# Redesigning a minibinder against a MarR family regulator

The target is a MarR family transcriptional regulator from Lactobacillales, possibly one domain of it.

Target sequence: MDIKSNIPVLIKRVSLKFEKEANHILTEYNVTASQLKTLKFLFGHPNLTVTQHDIELFFSMTNPTVTGILQNLEKKNFIFRQQNPNDARSKVIGFTEQSLQFKTKLEQLSHQLETDLTKQLTNDEHQTLIYLLTKLLNDNDKVD

Starting binder: MEESPEAYIDRLLAMSVEDVAREFFAYAGLDPDDEMTPEEYQAIIEMLLTMLDLYEEKGPEAAYAYLLRFMERFKRLLRRRRRQ

This is the structural model for those sequences.
Amino acid sequence: MDIKSNIPVLIKRVSLKFEKEANHILTEYNVTASQLKTLKFLFGHPNLTVTQHDIELFFSMTNPTVTGILQNLEKKNFIFRQQNPNDARSKVIGFTEQSLQFKTKLEQLSHQLETDLTKQLTNDEHQTLIYLLTKLLNDNDKVD
Amino acid sequence: MEESPEAYIDRLLAMSVEDVAREFFAYAGLDPDDEMTPEEYQAIIEMLLTMLDLYEEKGPEAAYAYLLRFMERFKRLLRRRRRQ
């Protein structure tokens, strides 16, 4: 098997290169790449609506890993958690004023990182890649 | 129940960097929920990329030998930083 042409391996290599670049840039802002993508995901949803389980499913991360990410974001005062008014067994994640003031900068950094990752692609290639990756995710994107 | 070197490498490569860190912190006898420093995060990423390169160029045995050496060096690094 040619490991360079294996799609899962190629996806892993690209993901690691993104995380490497993100870690380098984000160190001065006191966030990790996982913290950035978690905050970006949260900002894409209404405040106080996302649960830890939603994050686990979207990123295919284990419960302990997401717990650690969220605990560290809380320690850094980027988020807080409160009881879900629609389900007492879960908590929803809220934005602190600090995270909202930083939101524009995080969006700029996220855009910079995506642009750097994809700078070798033409516009058509970029759109095709998004389409194809999304197609792979939606084909049978089951929660469990 | 026993995991071959190739199976272990394949499992690590399928994991998030955070999940890999959890295993390595546990291996070092540390709290797996501790946050990685930027230097620790970088080291795990570089190890995974190097392991992929070795797997491709020299096969799974070379990648596994590298992984074992990295795990021991990383364990010593983690413990040194926590002895304060």

All structures and outcomes here were computed, and none was measured.

## Design 1

Under L13M, E18D, Q42S and L52R, predicted affinity fell below that of the starting binder, which remained the current lead. M13 and R52 lost backbone hydrogen bonds to target K12 and R13, respectively, while D18 and S42 kept their hydrogen bonds to target S34 and N23. R52 also put a positive charge against target R13, which may have added to the cost.

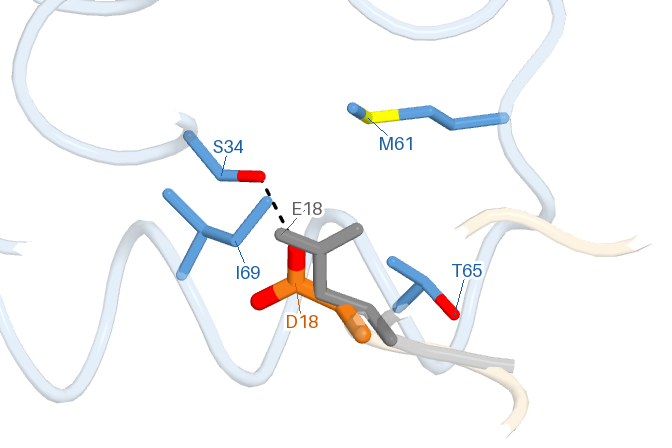
E18D beside target S34, M61, T65 and I69, with the old side chain gray, the new one orange and target residues blue. These views use one predicted model apiece and draw its polar contacts as dashes; the description keeps to bonds found in a majority of the models.

## Design 2

Carrying L13D, M15W, E35Y and P38T, the binder was predicted to be far weaker than the current lead. It could not be placed reliably on the target, so the new contacts were unknown. Tyrosine, however, could not have kept the salt bridge from binder E35 to target K76.

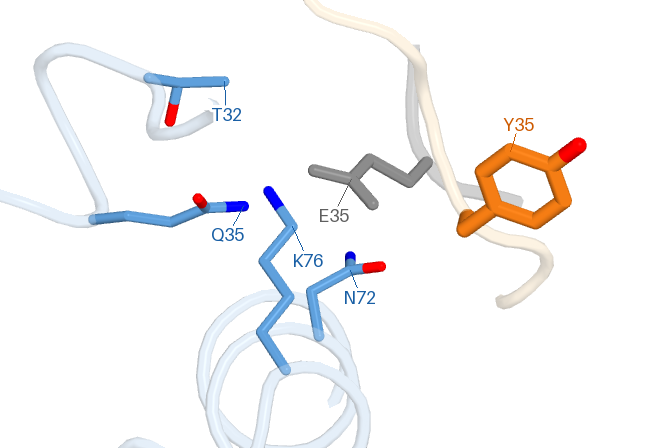
E35Y with target T32, Q35, N72 and K76.

## Design 3

The variant with D19M, E46A, L48D and L49Y was judged far worse in predicted binding. No dependable complex emerged. Binder L48 and L49 had both rested on target L16, and burying an aspartate there would plausibly be costly. The mutations also removed the side chains that bonded to target T62, T65 and K20.

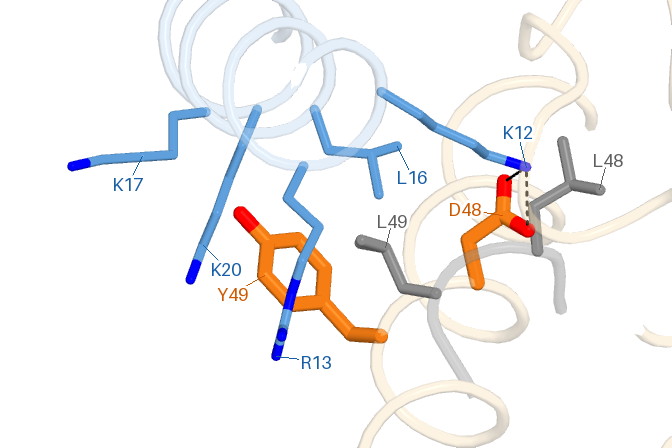
L49Y and L48D with target K12, R13, L16, K17 and K20.

## Design 4

Per the model, binding after L49F and L52V moved downward. F49 still lay against target L16 and also reached K17. V52 stayed on target R13 but lost the backbone hydrogen bond. Both positions remained hydrophobic, so shape may have mattered as well as greasiness.

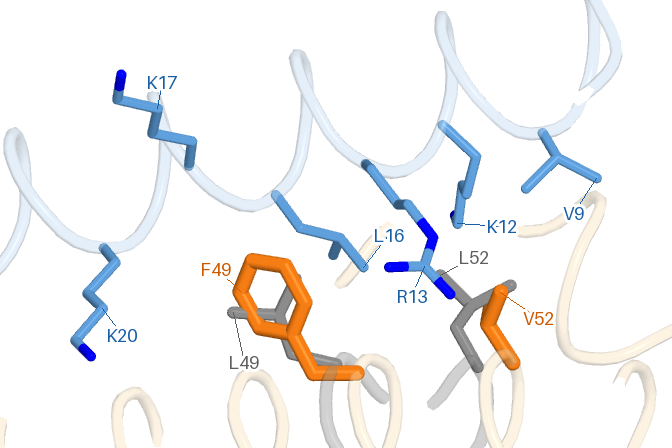
L49F and L52V near target V9, K12, R13, L16, K17 and K20.

## Design 5

Together, E35D, L48V, L49Q and L52A greatly destabilized the predicted complex. The binding mode became uncertain. Three leucines on the binder's third helix had turned smaller or polar at once, probably stripping cover from target L16 and R13, and the acid facing target K76 had been shortened.

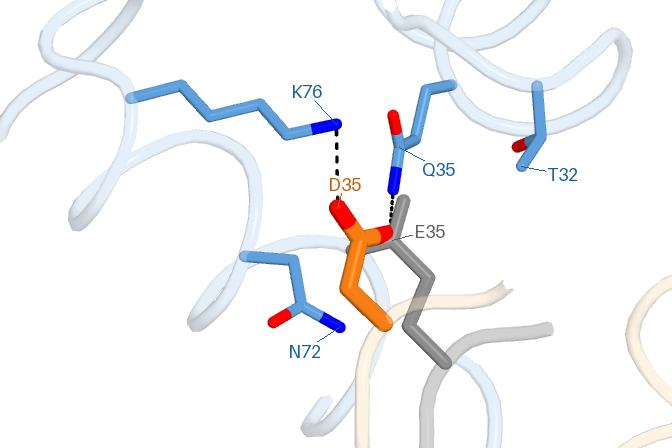
E35D with target T32, Q35, N72 and K76.

## Design 6

With R22A, Y41F, L48P and L49A made, binding was expected to be poorer. The alanines only grazed target surfaces that R22 and L49 had covered, at T65 and L16. F41 gained contact with target A33 but lacked the hydroxyl that had bonded to E19. P48 still touched target L16, though proline tends to strain a helix.

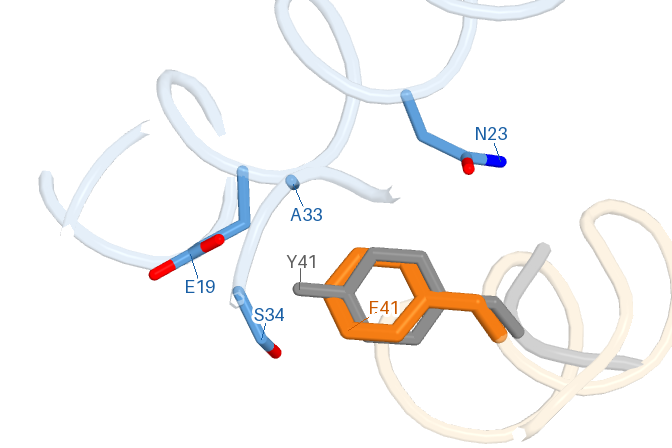
Y41F among target E19, N23, A33 and S34.

## Design 7

Under R22W and E46N, predicted affinity hardly moved, and the current lead stayed. W22 lay on target T65 and G68, where arginine had covered P64 and T65. N46 gave up the salt bridge to target K20, and binder E35 lost its hydrogen bond to Q35. New backbone hydrogen bonds from binder D33 to target Q71 and K75 may have offset these losses.

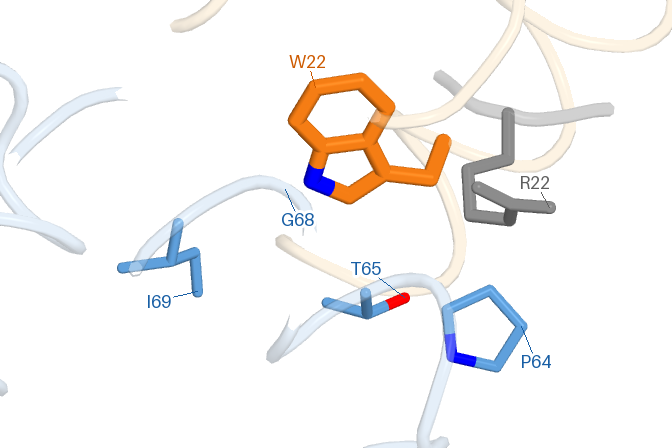
R22W near target P64, T65, G68 and I69.

## Design 8

Carrying V17T and A26P, the binder was predicted to be stronger, and it became the current lead. Binder V17, in the second helix, had only brushed target L16 and E19. Threonine is about the same size but has a hydroxyl, which hydrogen-bonded to target E19. That was a plausible source of the gain, although binder P26, which had no lasting target contact, could have acted indirectly.

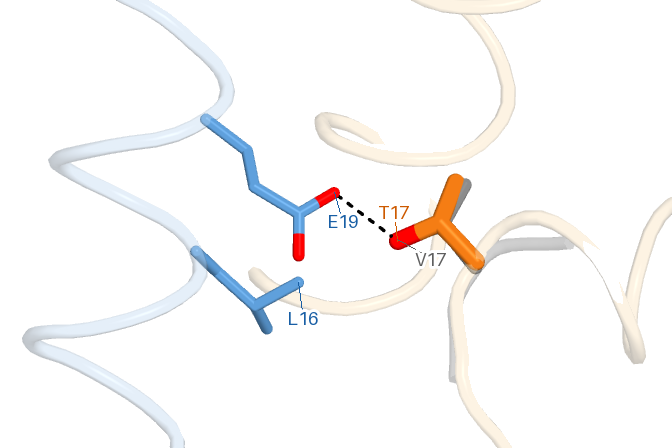
V17T beside target L16 and E19.

## Design 9

The D19Q, D33T, Q42D and L48M variant was judged worse in predicted binding than the current lead. Binder Q19 lost aspartate's hydrogen bonds to target T62 and T65, and binder R22 came away from P64 and T65. D42 exchanged a hydrogen bond to target N23 for a salt bridge with K20. M48 stayed on target L16, while binder T33 made only a glancing contact.

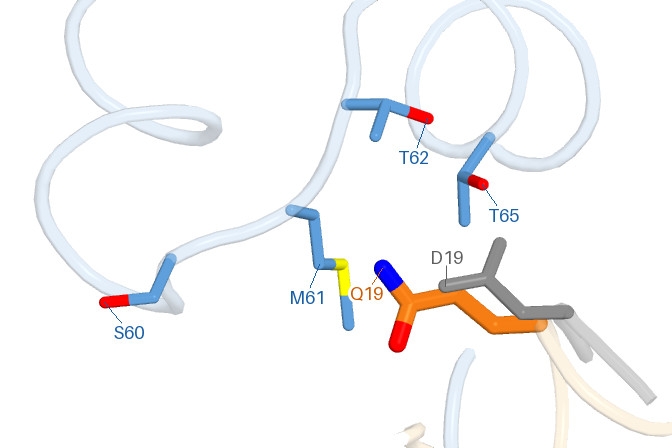
D19Q near target S60, M61, T62 and T65.

## Design 10

Per the model, binding after P38G, Q42N, E46L and L52Q dropped sharply. With no trustworthy placement, the cause stayed open. All four mutations were in the binder's third helix, at positions that had contacted target N23, T27, K20 and R13. Glycine may also have loosened the start of that helix.

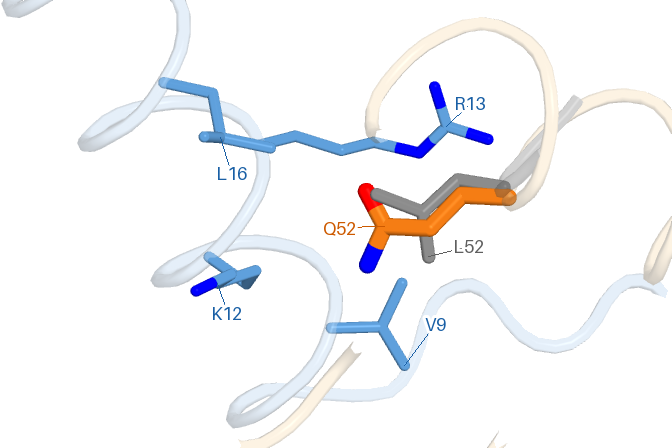
L52Q laid onto the earlier design's pose, with target V9, K12, R13 and L16.

## Design 11

The combination of E18P, L49F, L52Y and Y55F strongly destabilized the modelled complex. The aromatics touched more of the target, with Y52 spanning V9, K12, R13 and L16, F49 reaching K17 and K20, and F55 meeting I3. However, hydrogen bonds from binder positions 18, 35 and 52 to target S34, Q35 and R13 disappeared. Broader packing apparently did not make up for them.

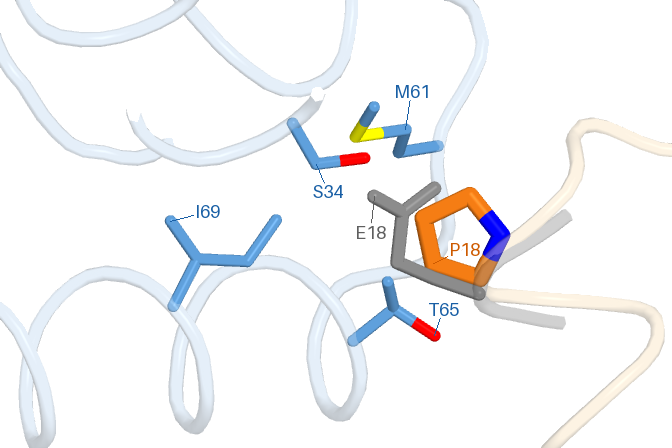
E18P with target S34, M61, T65 and I69.

## Design 12

With T17S, D19S, I45V and D53Q made, binding was expected to be poorer. Binder S17 kept the hydrogen bond to target E19, and V45 kept isoleucine's neighbors, target L16, E19 and K20. The clearer losses were polar: binder S19 no longer reached target T62 or T65, and neutral Q53 could not form the salt bridge with target R13.

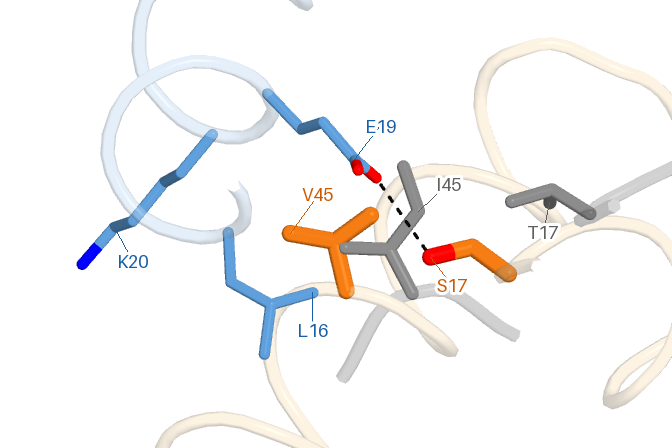
I45V and T17S with target L16, E19 and K20.

## Design 13

Under L13F, M15Q, Y41Q and L49F, predicted affinity declined. In the current lead, Y41 hydrogen-bonded to target E19 and S34 and nestled against N23, T32 and A33, whereas Q41 only leaned on N23. F13 lost the backbone hydrogen bond to target K12, though Q15 kept its own. F49 spread onto target R13 and K17.

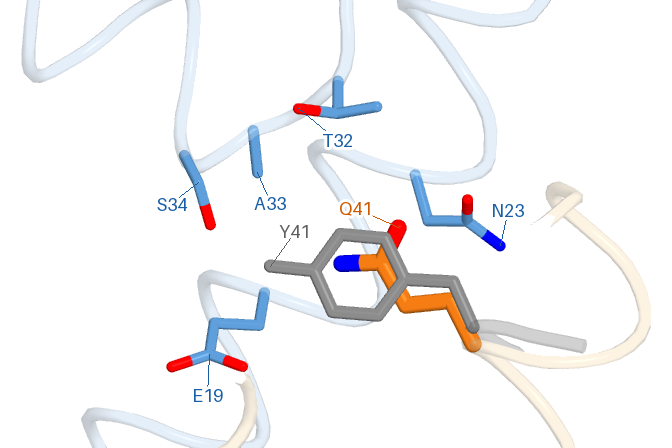
Y41Q among target E19, N23, T32, A33 and S34.

## Design 14

Carrying S16D, E18K, Y41D and E56V, the binder was predicted to be far weaker. Binder D16 gained a salt bridge with target K37 but sat near the like-charged E19. D41 bonded to target N23 and no longer to E19, which an acid would tend to repel. K18 lost the hydrogen bond to target S34, and V56 traded the R13 salt bridge for contact with target I3 and K4.

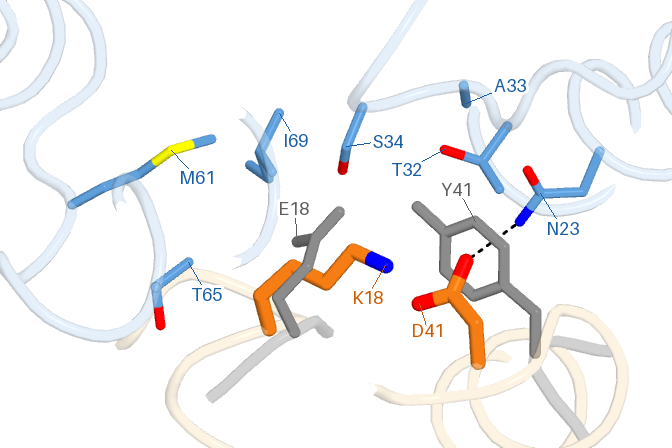
E18K and Y41D with target N23, T32, A33, S34, M61, T65 and I69.

## Design 15

The R22Y and Y41L variant was judged worse in predicted binding. Y22 kept contact with target T65 but not P64. L41 still met target N23 and T32, but its hydrocarbon side chain could not bond to E19 or S34. This suggested that position 41 needed polar chemistry as well as bulk.

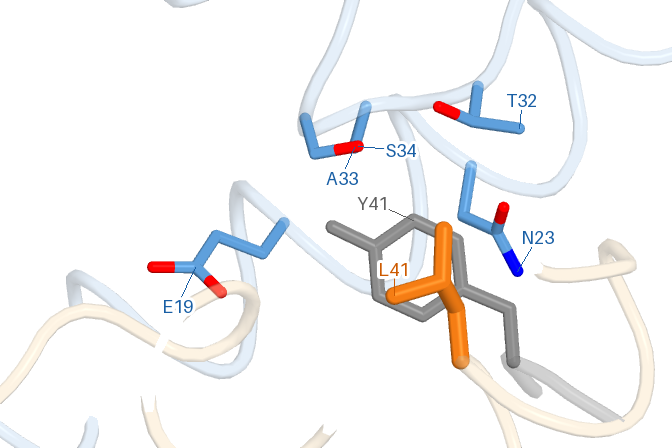
Y41L among target E19, N23, T32, A33 and S34.

## Design 16

Per the model, binding after E18Q and L49F moved downward. F49 stayed on target L16, but Q18 held none of glutamate's contacts with target S34, T65 and I69. Binder D19 and R22 also lost contacts around target T62 to T65, suggesting that the second helix had loosened. Since every design containing L49F fared poorly, E18Q could not be singled out.

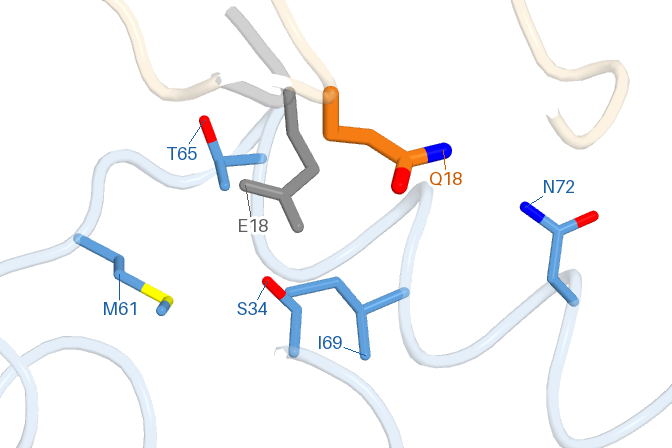
E18Q with target S34, M61, T65, I69 and N72.

## Design 17

Together, M36V, P38N, Y41R and Y55W stabilized the predicted complex, and this design became the current lead. R41 formed a salt bridge with target E19 and a hydrogen bond to N23, so a long, positive side chain appeared to suit this acidic, polar spot. N38 kept the backbone hydrogen bond to target N23, added a hydrogen bond to the backbone of V31, and lay against L26.

W55 settled on target I3, while V36 only skimmed T32. Elsewhere, binder D33 gained hydrogen bonds to target T62 and T65, and E18 lost its packing. No single mutation could be credited.

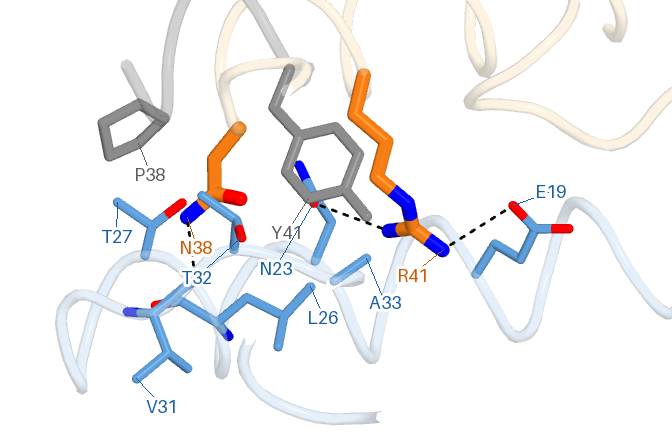
Y41R and P38N with target E19, N23, L26, T27, V31, T32 and A33.

## Design 18

With L52I and E57K made, binding was expected to be comparable, so the current lead stayed. I52 lost the backbone hydrogen bond to target R13 but still lay against that residue and also reached I3. Binder position 57 had no lasting target contact before or after. Binder D53 lost its salt bridge with R13, so that pair did not seem essential.

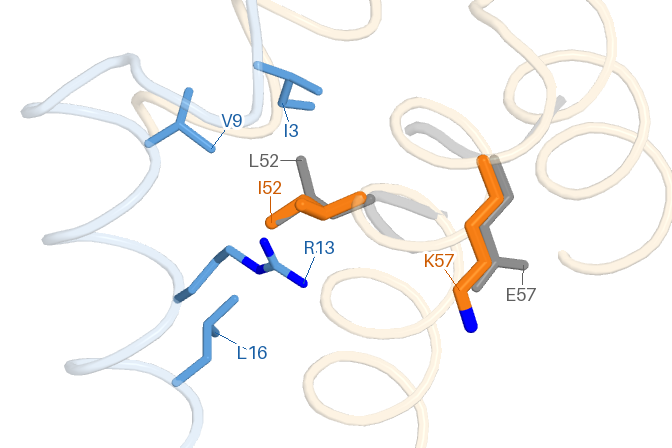
L52I and E57K with target I3, V9, R13 and L16.

## The final binder and what the target wants

Design 17 was the best overall, with far better predicted binding than the start and a confidently modelled interface. It carried V17T, A26P, M36V, P38N, Y41R and Y55W.

Final sequence: MEESPEAYIDRLLAMSTEDVAREFFPYAGLDPDDEVTNEERQAIIEMLLTMLDLWEEKGPEAAYAYLLRFMERFKRLLRRRRRQ

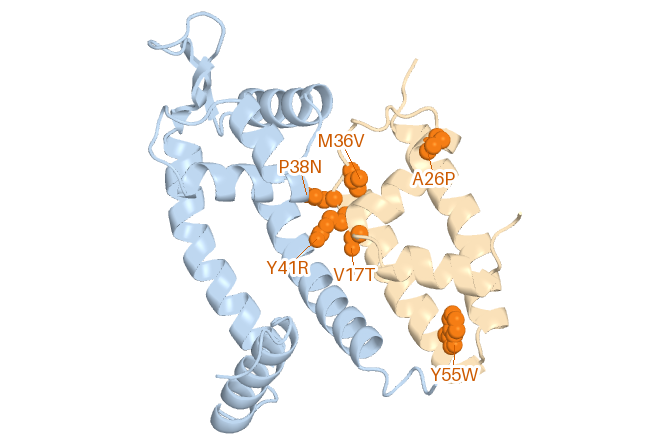
The final complex, with the target pale blue, the binder pale orange and side chains that differ from the start shown as orange spheres.

Mutations always came in groups, so preferences at single positions are inferences. The predictions favor an aliphatic stripe along the binder's third helix: I45 against target E19 and K20, L48 and L49 on L16, and leucine or isoleucine at 52 against R13. W55 extends it to target I3. Acids at binder 46, 53 and 56 complement target K20 and R13, though the salt bridges from 46 and 53 were each lost in a design with little predicted change.

The predictions also favor polar partners for target E19 and N23, namely a hydroxyl at binder 17, arginine at 41, asparagine at 38 and glutamine at 42. In the loop, binder D33 bonds to target T62 and T65, and E35 to T32, Q35 and N72. Binder L13 and M15 hold target K12 through backbone hydrogen bonds.

They argue against acids near target E19, side chains at binder 41 that cannot bond to it, aromatics at 49, and shrinking the leucine stripe or making it polar.